# Designing a minibinder for ribosomal protein uL30

The target is large ribosomal subunit protein uL30 from Candidatus Marsarchaeota.

Target sequence: MLKVPKLLAIIRIKGTVKVPQEIAETLERLNLKKRNSMVIYYDDPSIIGMIKKAERYVAWGEVNDLEILVQTLKKRGRIVGNHKITQEALQKLGVNSIEELAQLIMNGELNQLIKKGLLRIFRLTPPSGGFKGDHKKKRAEGGVWGYYGESIKDLIKRMI

Starting binder sequence: SLAEAYRKSGNLQLRFKPKELGLQGLGILGIVLMLQGDKAYALVRIPEDTTNEKEIERKSKKAVRKFLKENGIKVDYIKVWLIKVPPHQQQ

Predicted complex (target, then binder):
């Protein structure tokens, strides 16, 4: 039984104004070019390092809820060309449903799916009810940026 | 054991033939059970023209609950998703 990596969701919560160049480059390397964009990655040390460098500009955590991943793929999922995940797209990805797509992602097969055309980038809306907390403080101190752990799904729900 | 593997990883995937869960004779093509964060998700593959979906969902949930109990695995809930498979992909 192979060990499965943890899936991370990373949401850019601050825009482009007055972002230090080093941080802007890190965000671009993470594919987080716009406010309210979300990306998914596995918990690779290099990814974690980039997250921590840009942490004051993102909300991030582990996706441990298959249902939220399914809903996100249905509403915001795209393939190359920025097309919605239709039945034709599912065939190109080698699955019969979005539920199967989500299962494969949770099983560590994201890179193979990206090679088949899946985009790791999700354009989300501003969260309903807004961000809760002080923009200058991290999540653990009642703020909005930083590590959300498993509660990242609650923020995602308000942005899809 | 499965319980130890689940507790250690927090994320397991198991593949079943219908017979292995007592679900033979319902037209089910295969089942993937995913254990994740105190939840179980059963992806149940069925022919595209299936008409007994409610029966399949109910019996699949019951079989999964029994399997988990027999293996000492506790979950908060069980979700069943029925996956429609077109004829040319039915193995």
């Amino acid at each position: 039984m192979l060990k499965v990596p943890k899936l991370l969701a990373i949401i850019r919560i601050k825009g482009t104004v007055k972002v230090p160049q080093e941080i802007a480059e890190t965000l671009e390397r993470l594919n987080l070019k716009k406010r309210n964009s979300m990306v998914i990655y596995y918990d690779d040390p290099s990814i974690i390092g980039m997250i921590k460098k840009a942490e004051r500009y993102v909300a991030w955590g582990e996706v441990n809820d298959l249902e939220i991943l399914v809903q996100t793929l249905k509403k915001r999922g795209r393939i190359v060309g920025n097309h919605k995940i239709t039945q034709e797209a599912l065939q190109k990805l080698g699955v019969n449903s979005i539920e199967e797509l989500a299962q494969l992602i949770m099983n560590g097969e994201l890179n193979q799916l990206i090679k088949k055309g899946l985009l790791r980038i999700f354009r989300l809306t501003p969260p309903s009810g807004g961000f809760k907390g002080d923009h200058k403080k991290k999540r653990a101190e009642g703020g909005v940026w930083g590590y959300y752990g498993e509660s990242i799904k609650d923020l995602i729900k308000r942005m899809i | 054991s499965l319980a130890e593997a689940y507790r250690k990883s927090g994320n397991l995937q198991l593949r079943f033939k219908p017979k292995e869960l007592g679900l033979q004779g319902l037209g089910i093509l295969g089942i993937v059970l995913m254990l994740q964060g105190d939840k179980a998700y059963a992806l149940v593959r069925i022919p595209e023209d299936t008409t007994n979906e409610k029966e399949i969902e109910r019996k699949s949930k019951k079989a999964v609950r029994k399997f988990l109990k027999e293996n000492g695995i506790k979950v908060d809930y069980i979700k069943v998703w029925l996956i429609k498979v077109p004829p040319h992909q039915q193995q």

All structures and binding outcomes here are computed predictions, not measurements.

## Isoleucine 31 to threonine

The binder's Ile31, on strand 2, makes no lasting contact with the target. Is a swap to threonine predicted to help or hurt?

Result: Neither. Thr31 also stays out of the interface, which probably explains the tie, although the binder's Gln36 gains a hydrogen bond to the backbone of target Asp65. Only improvements are carried forward, so the starting design remains the incumbent, the best so far.

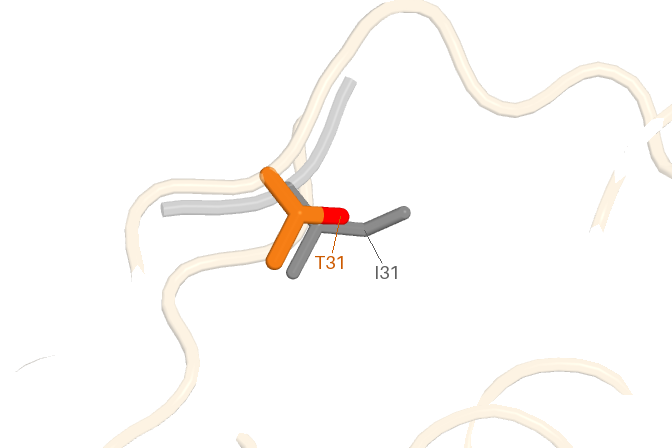
Isoleucine 31 to threonine, old side chain gray and new orange, with no target residue (blue in these close-ups) near enough to draw. Only one of the repeated predictions is pictured each time, with dashes for its possible hydrogen bonds; some don't hold up in repeat predictions, and the text doesn't count them.

## Leucine 43 to methionine

The binder's Leu43, on strand 3, rests against target Gln103. Can you tell whether methionine improves or worsens predicted binding?

Result: Worsens it. The variant cannot be placed reliably on the target. Methionine is also hydrophobic, but its flexible chain may fit less snugly than branched leucine.

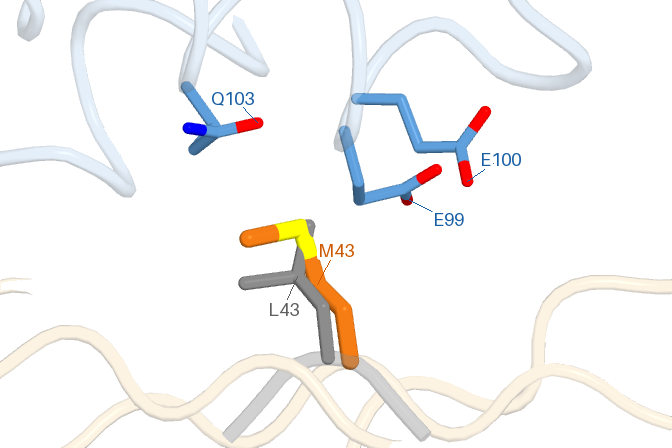
Leucine 43 to methionine, with target Glu99, Glu100 and Gln103.

## Leucine 43 to tyrosine

Would you say that tyrosine, replacing the same leucine against target Gln103, hurts or helps modelled binding?

Result: Hurts, badly. No dependable bound arrangement emerges, perhaps because the ring is too bulky for the space.

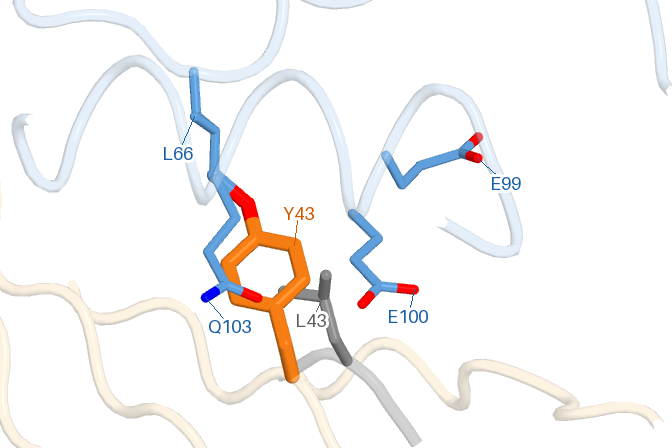
Leucine 43 to tyrosine, with target Leu66, Glu99, Glu100 and Gln103.

## Tyrosine 41 to asparagine, tryptophan 81 to arginine, isoleucine 83 to glutamine

The binder's Tyr41 (strand 3) and Trp81 (strand 4) cover target Leu66 and Glu67. Trp81 also reaches target Glu99, while binder Ile83 meets target Ser97 and Glu100. What happens to predicted binding in this variant?

Result: It likely goes far down. The binder's placement becomes uncertain. Losing hydrophobic cover is a plausible cause, though no single swap can be blamed.

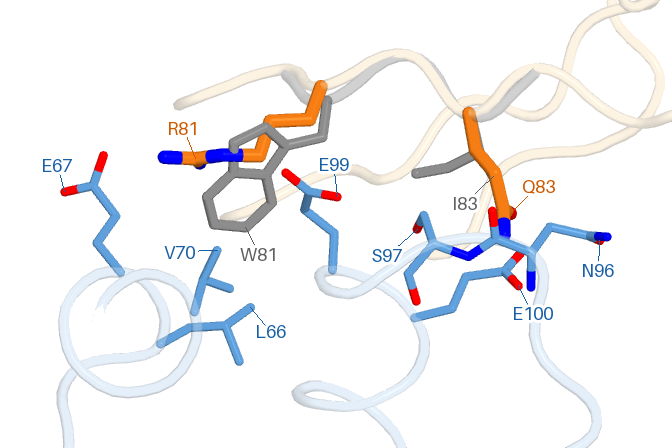
Tryptophan 81 to arginine and isoleucine 83 to glutamine, overlaid on the earlier pose near target Leu66, Glu67, Ser97 and Glu100.

## Glutamine 13 to asparagine, valine 32 to serine, glutamine 36 to histidine

The binder's Gln13, on strand 1, hydrogen-bonds to target Gln103 and Asn107. On strand 2, Val32 touches target Gln103, and Gln36 lies against target Asn64 while hydrogen-bonding to the backbone of target Leu66. Do these swaps improve computed binding?

Result: No, they make it much worse. With no trustworthy complex to inspect, the cause is unclear, though altered side-chain reach could break those hydrogen bonds.

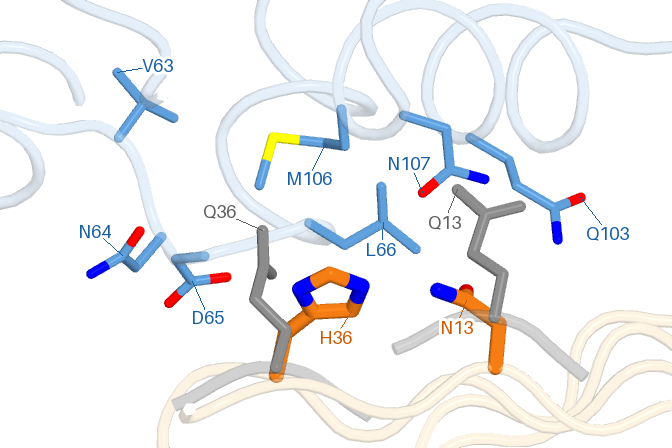
Glutamine 36 to histidine and glutamine 13 to asparagine, with target Asn64, Leu66, Gln103 and Asn107.

## Leucine 43 to serine

Serine replaces the binder's Leu43, which leans on target Gln103. Does that help or hurt predicted binding?

Result: Hurts, severely. The binder finds no clear position. Small, polar serine probably leaves leucine's space unfilled.

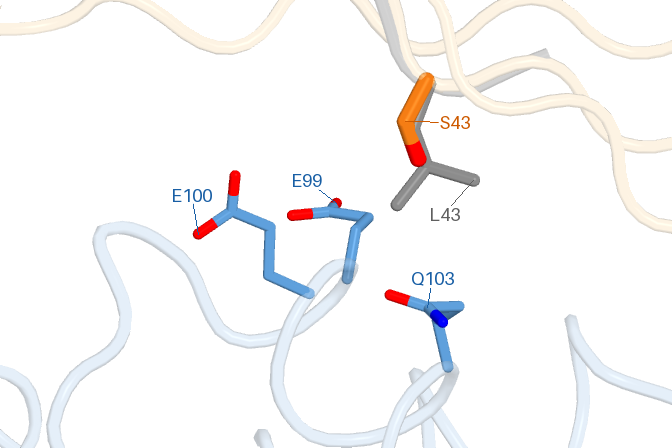
Leucine 43 to serine, overlaid on the earlier pose near target Glu99, Glu100 and Gln103.

## Isoleucine 83 to arginine

The binder's Ile83, on strand 4, contacts target Ser97 and Glu100. Can you tell whether arginine improves or worsens modelled binding?

Result: Worsens it greatly. Despite the nearby target glutamates, no convincing complex forms. Compact hydrophobic shape may matter more here than opposite charge.

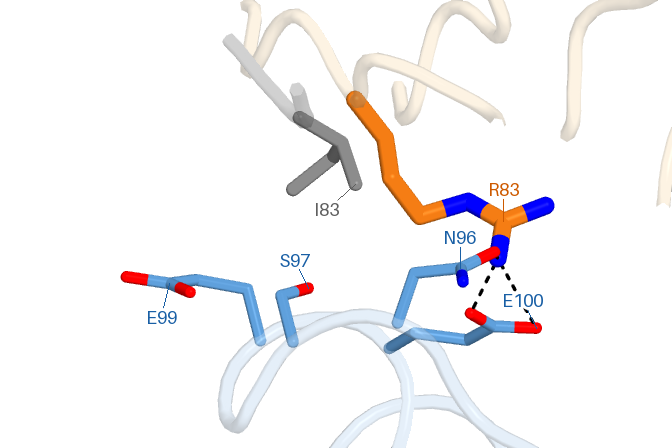
Isoleucine 83 to arginine, with target Asn96, Ser97, Glu99 and Glu100.

## Tyrosine 41 to leucine

The binder's Tyr41 lies across target Leu66 and Glu67. Would you say leucine hurts or helps predicted binding?

Result: Hurts, by a wide margin. The binding mode is left unresolved. Hydrophobicity alone seems insufficient, suggesting that the flat ring matters.

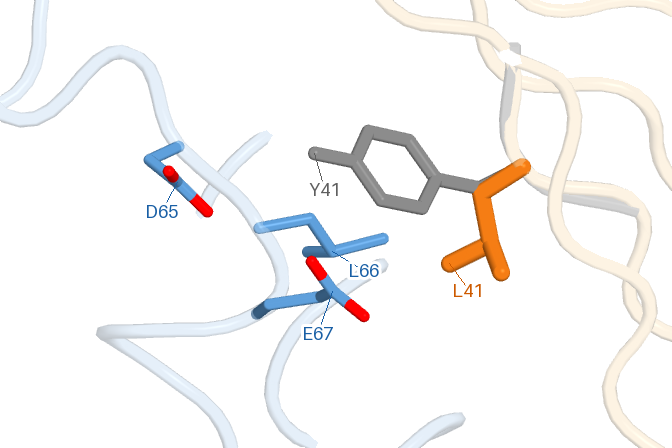
Tyrosine 41 to leucine, overlaid on the earlier pose near target Asp65, Leu66 and Glu67.

## Alanine 5 to glycine, glutamine 13 to lysine, leucine 43 to alanine

The binder's Ala5, in helix 1, touches target Met1. Its Gln13 hydrogen-bonds to target Gln103 and Asn107, and its Leu43 also meets Gln103. Do these swaps improve expected binding?

Result: No, they make it far worse, and the placement is unreliable. Shrinking Leu43 may contribute, as the serine variant suggests, but the effects cannot be separated.

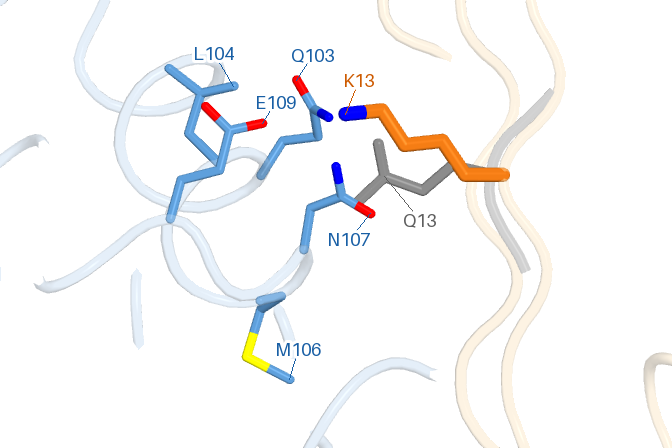
Glutamine 13 to lysine, overlaid on the earlier pose near target Gln103, Met106 and Asn107.

## Glutamine 36 to glutamate

The binder's Gln36 touches target Asn64 and hydrogen-bonds to the backbone of target Leu66. What happens to predicted binding with glutamate?

Result: It likely falls steeply. No well-defined complex results. Glutamate keeps the shape but loses the amide's hydrogen-bond donor and brings negative charge near target Asp65. Either could be responsible.

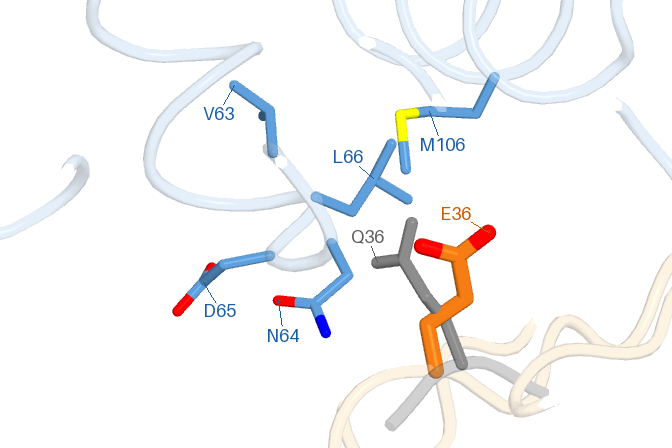
Glutamine 36 to glutamate, with target Asn64, Asp65 and Leu66.

## Glutamine 13 to serine

The binder's Gln13 rests against target Asn107 and hydrogen-bonds to both it and target Gln103. Does serine help or hurt computed binding?

Result: Helps, greatly, and this variant becomes the incumbent. Ser13 keeps only the hydrogen bond to Asn107. Binder Gln36 now nestles against target Leu66, while binder Met34 leaves target Met106. The shorter side chain may let the sheet seat better, though the contacts do not fully explain so large a gain.

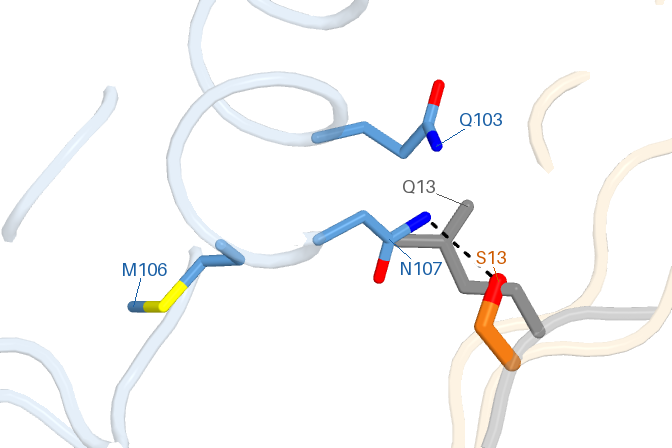
Glutamine 13 to serine, with target Gln103, Met106 and Asn107.

## Serine 13 to leucine, glutamine 36 to asparagine, arginine 45 to asparagine

The new incumbent's Ser13 hydrogen-bonds to target Asn107, and its Gln36 grips target Asn64, Asp65 and Leu66. Its Arg45, on strand 3, forms a salt bridge with target Glu100. Can you tell whether these swaps improve or worsen predicted binding?

Result: They worsen it, and the binder shifts. Leu13 touches target Gln103, Asn36 retains only packing against target Leu66, and Asn45 makes no lasting contact. Binder Arg15 takes over the bridge to Glu100, but binder Lys39 loses its bridges to target Asp65 and Glu67. The lost polar contacts probably outweigh the gains.

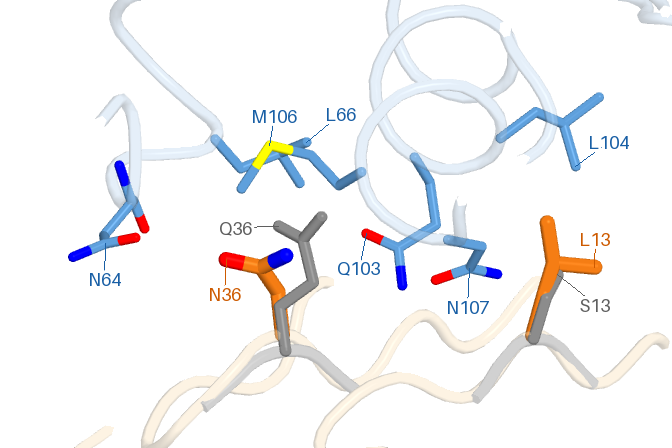
Glutamine 36 to asparagine and serine 13 to leucine, with the old binder overlaid on the new pose near target Asn64, Leu66, Gln103 and Asn107.

## Glycine 10 to lysine, glutamine 36 to valine, arginine 45 to tyrosine

The binder's loop residue Gly10 grazes target Asn64. Its Gln36 hydrogen-bonds to target Asn64 and the Leu66 backbone, and its Arg45 pairs with target Glu100. Would you say these swaps hurt or help modelled binding?

Result: They hurt heavily, leaving the docking uncertain. Valine cannot make glutamine's hydrogen bonds, nor tyrosine arginine's salt bridge, so either loss may contribute.

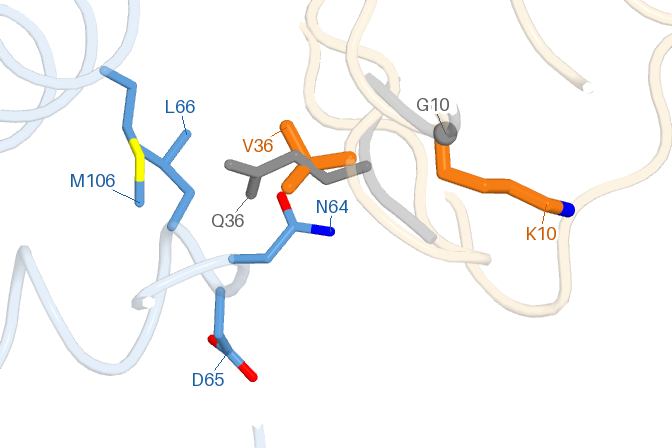
Glutamine 36 to valine and glycine 10 to lysine, overlaid on the earlier pose near target Asn64, Asp65 and Leu66.

## Glutamine 36 to valine, tryptophan 81 to serine, glutamine 89 to serine

The binder's Gln36 holds target Asn64 through Leu66, and its Trp81 covers target Leu66, Glu67 and Glu99. Its loop residue Gln89 hydrogen-bonds to target Asn96. Do these swaps improve predicted binding?

Result: No, they make it much worse. No credible binding mode appears, plausibly because several contacts are cut back together.

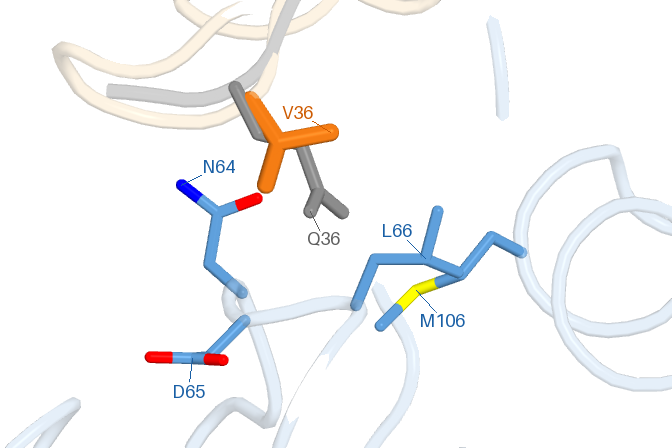
Glutamine 36 to valine, overlaid on the earlier pose near target Asn64, Asp65 and Leu66.

## Valine 32 to tyrosine, lysine 39 to asparagine, isoleucine 83 to arginine

The incumbent's Val32 touches target Gln103, its Lys39 forms salt bridges with target Asp65 and Glu67, and its Ile83 meets target Asn96 and Ser97. What happens to computed binding in this variant?

Result: It likely drops sharply, and the binder's position is in doubt. Arg83 alone is damaging in the starting design, so this says little about the other swaps.

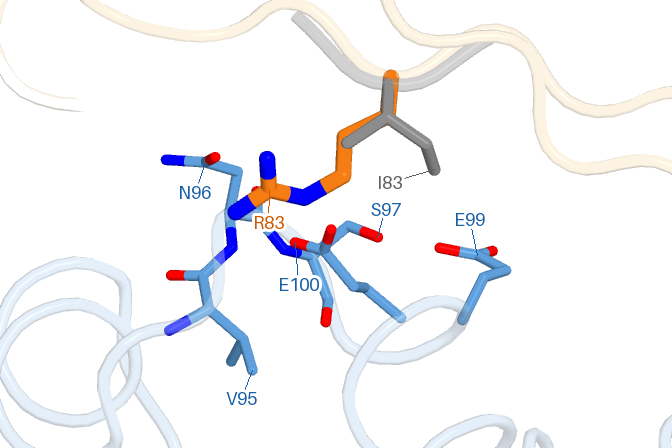
Isoleucine 83 to arginine, overlaid on the earlier pose near target Asn96, Ser97 and Glu100.

## Serine 13 to leucine, arginine 15 to tyrosine, glutamine 36 to phenylalanine

The binder's Ser13 hydrogen-bonds to target Asn107, and its Gln36 to target Asn64 and the Leu66 backbone. Its Arg15, on strand 1, has no consistent target partner. Do these swaps help or hurt predicted binding?

Result: They hurt a great deal. Leu13 leans on target Asn107, which Tyr15 only brushes, and Phe36 contacts target Val63, Asn64 and Met106. This packing apparently cannot replace the lost hydrogen bonds, and binder Lys39 also loses its bridge to target Glu67.

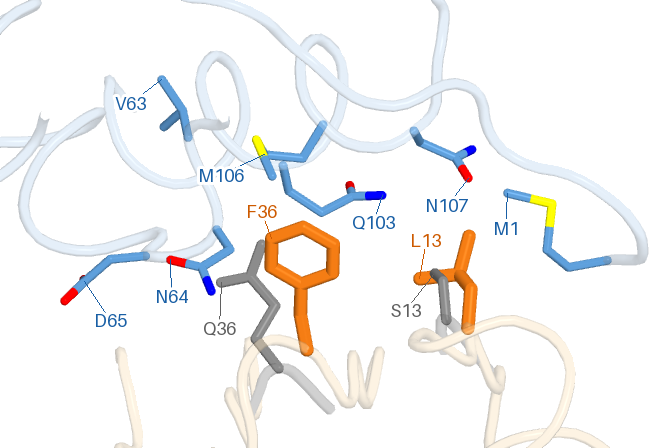
Glutamine 36 to phenylalanine and serine 13 to leucine, with target Val63, Asn64, Met106 and Asn107.

## Glycine 10 to lysine, arginine 15 to asparagine, tyrosine 41 to phenylalanine

The binder's Gly10 skims target Asn64, its Arg15 has no regular target contact, and its Tyr41 covers target Leu66 and Glu67. Can you tell whether these swaps improve or worsen expected binding?

Result: They improve it, and all three are kept. Phe41 preserves the ring's contacts, Lys10 still only skims Asn64, and Asn15 stays free. Binder Ser13 gains a backbone-to-backbone hydrogen bond with target Leu2, and binder Leu14 meets target Met1, although binder Lys39 nears the like-charged target Lys153. A closer hold on the target's N-terminus may explain the gain, but no single swap can be credited.

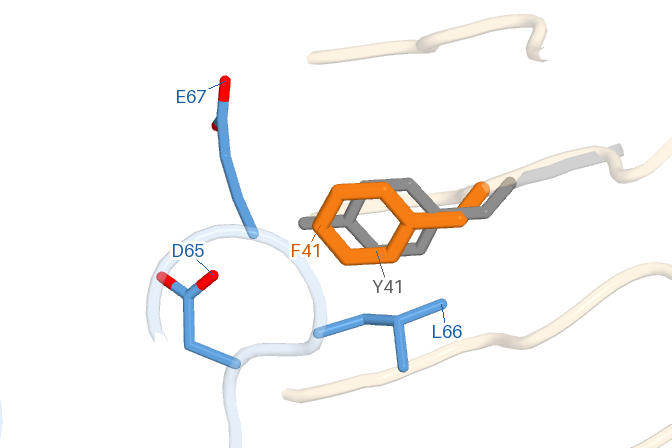
Tyrosine 41 to phenylalanine, with target Asp65, Leu66 and Glu67.

## The final design

This last variant is the overall best, predicted to bind far better than the start. It carries glycine 10 to lysine, glutamine 13 to serine, arginine 15 to asparagine and tyrosine 41 to phenylalanine.

Final sequence: SLAEAYRKSKNLSLNFKPKELGLQGLGILGIVLMLQGDKAFALVRIPEDTTNEKEIERKSKKAVRKFLKENGIKVDYIKVWLIKVPPHQQQ

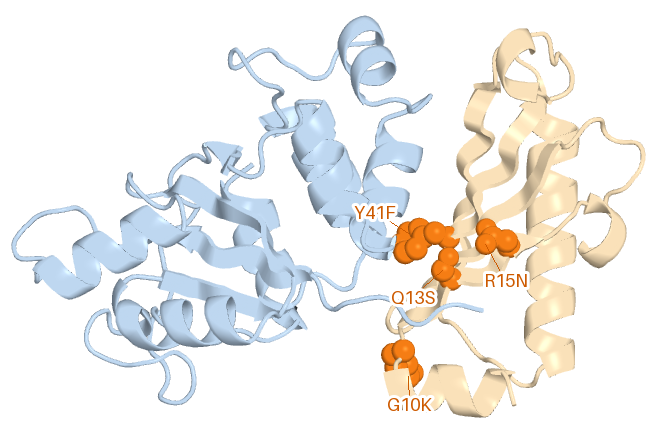
The final complex, target pale blue and binder pale orange, with side chains that differ from the start as orange spheres.

## What does this target want from a binder?

The predictions favor a sheet that lays aromatic rings, Phe41 and Trp81, over target Leu66 and Glu67. Beside them, the binder's medium-sized hydrophobic Val32, Met34 and Leu43 meet target Gln103. Leucine outperforms every replacement tried at 43.

They also favor well-fitted polar groups: a small serine at binder position 13 for target Asn107, and glutamine at 36 for the backbone of target Leu66. The binder's positive Lys39 pairs with target Asp65 and Glu67, and its Arg45 with target Glu100, though neither is tested alone. Strand 1 adds contacts along the target's N-terminus.

The single swaps predicted to be most harmful, and so the clearest to avoid, are a bulky or tiny residue at binder position 43, leucine in place of the ring at 41, an acid at 36, and arginine at 83.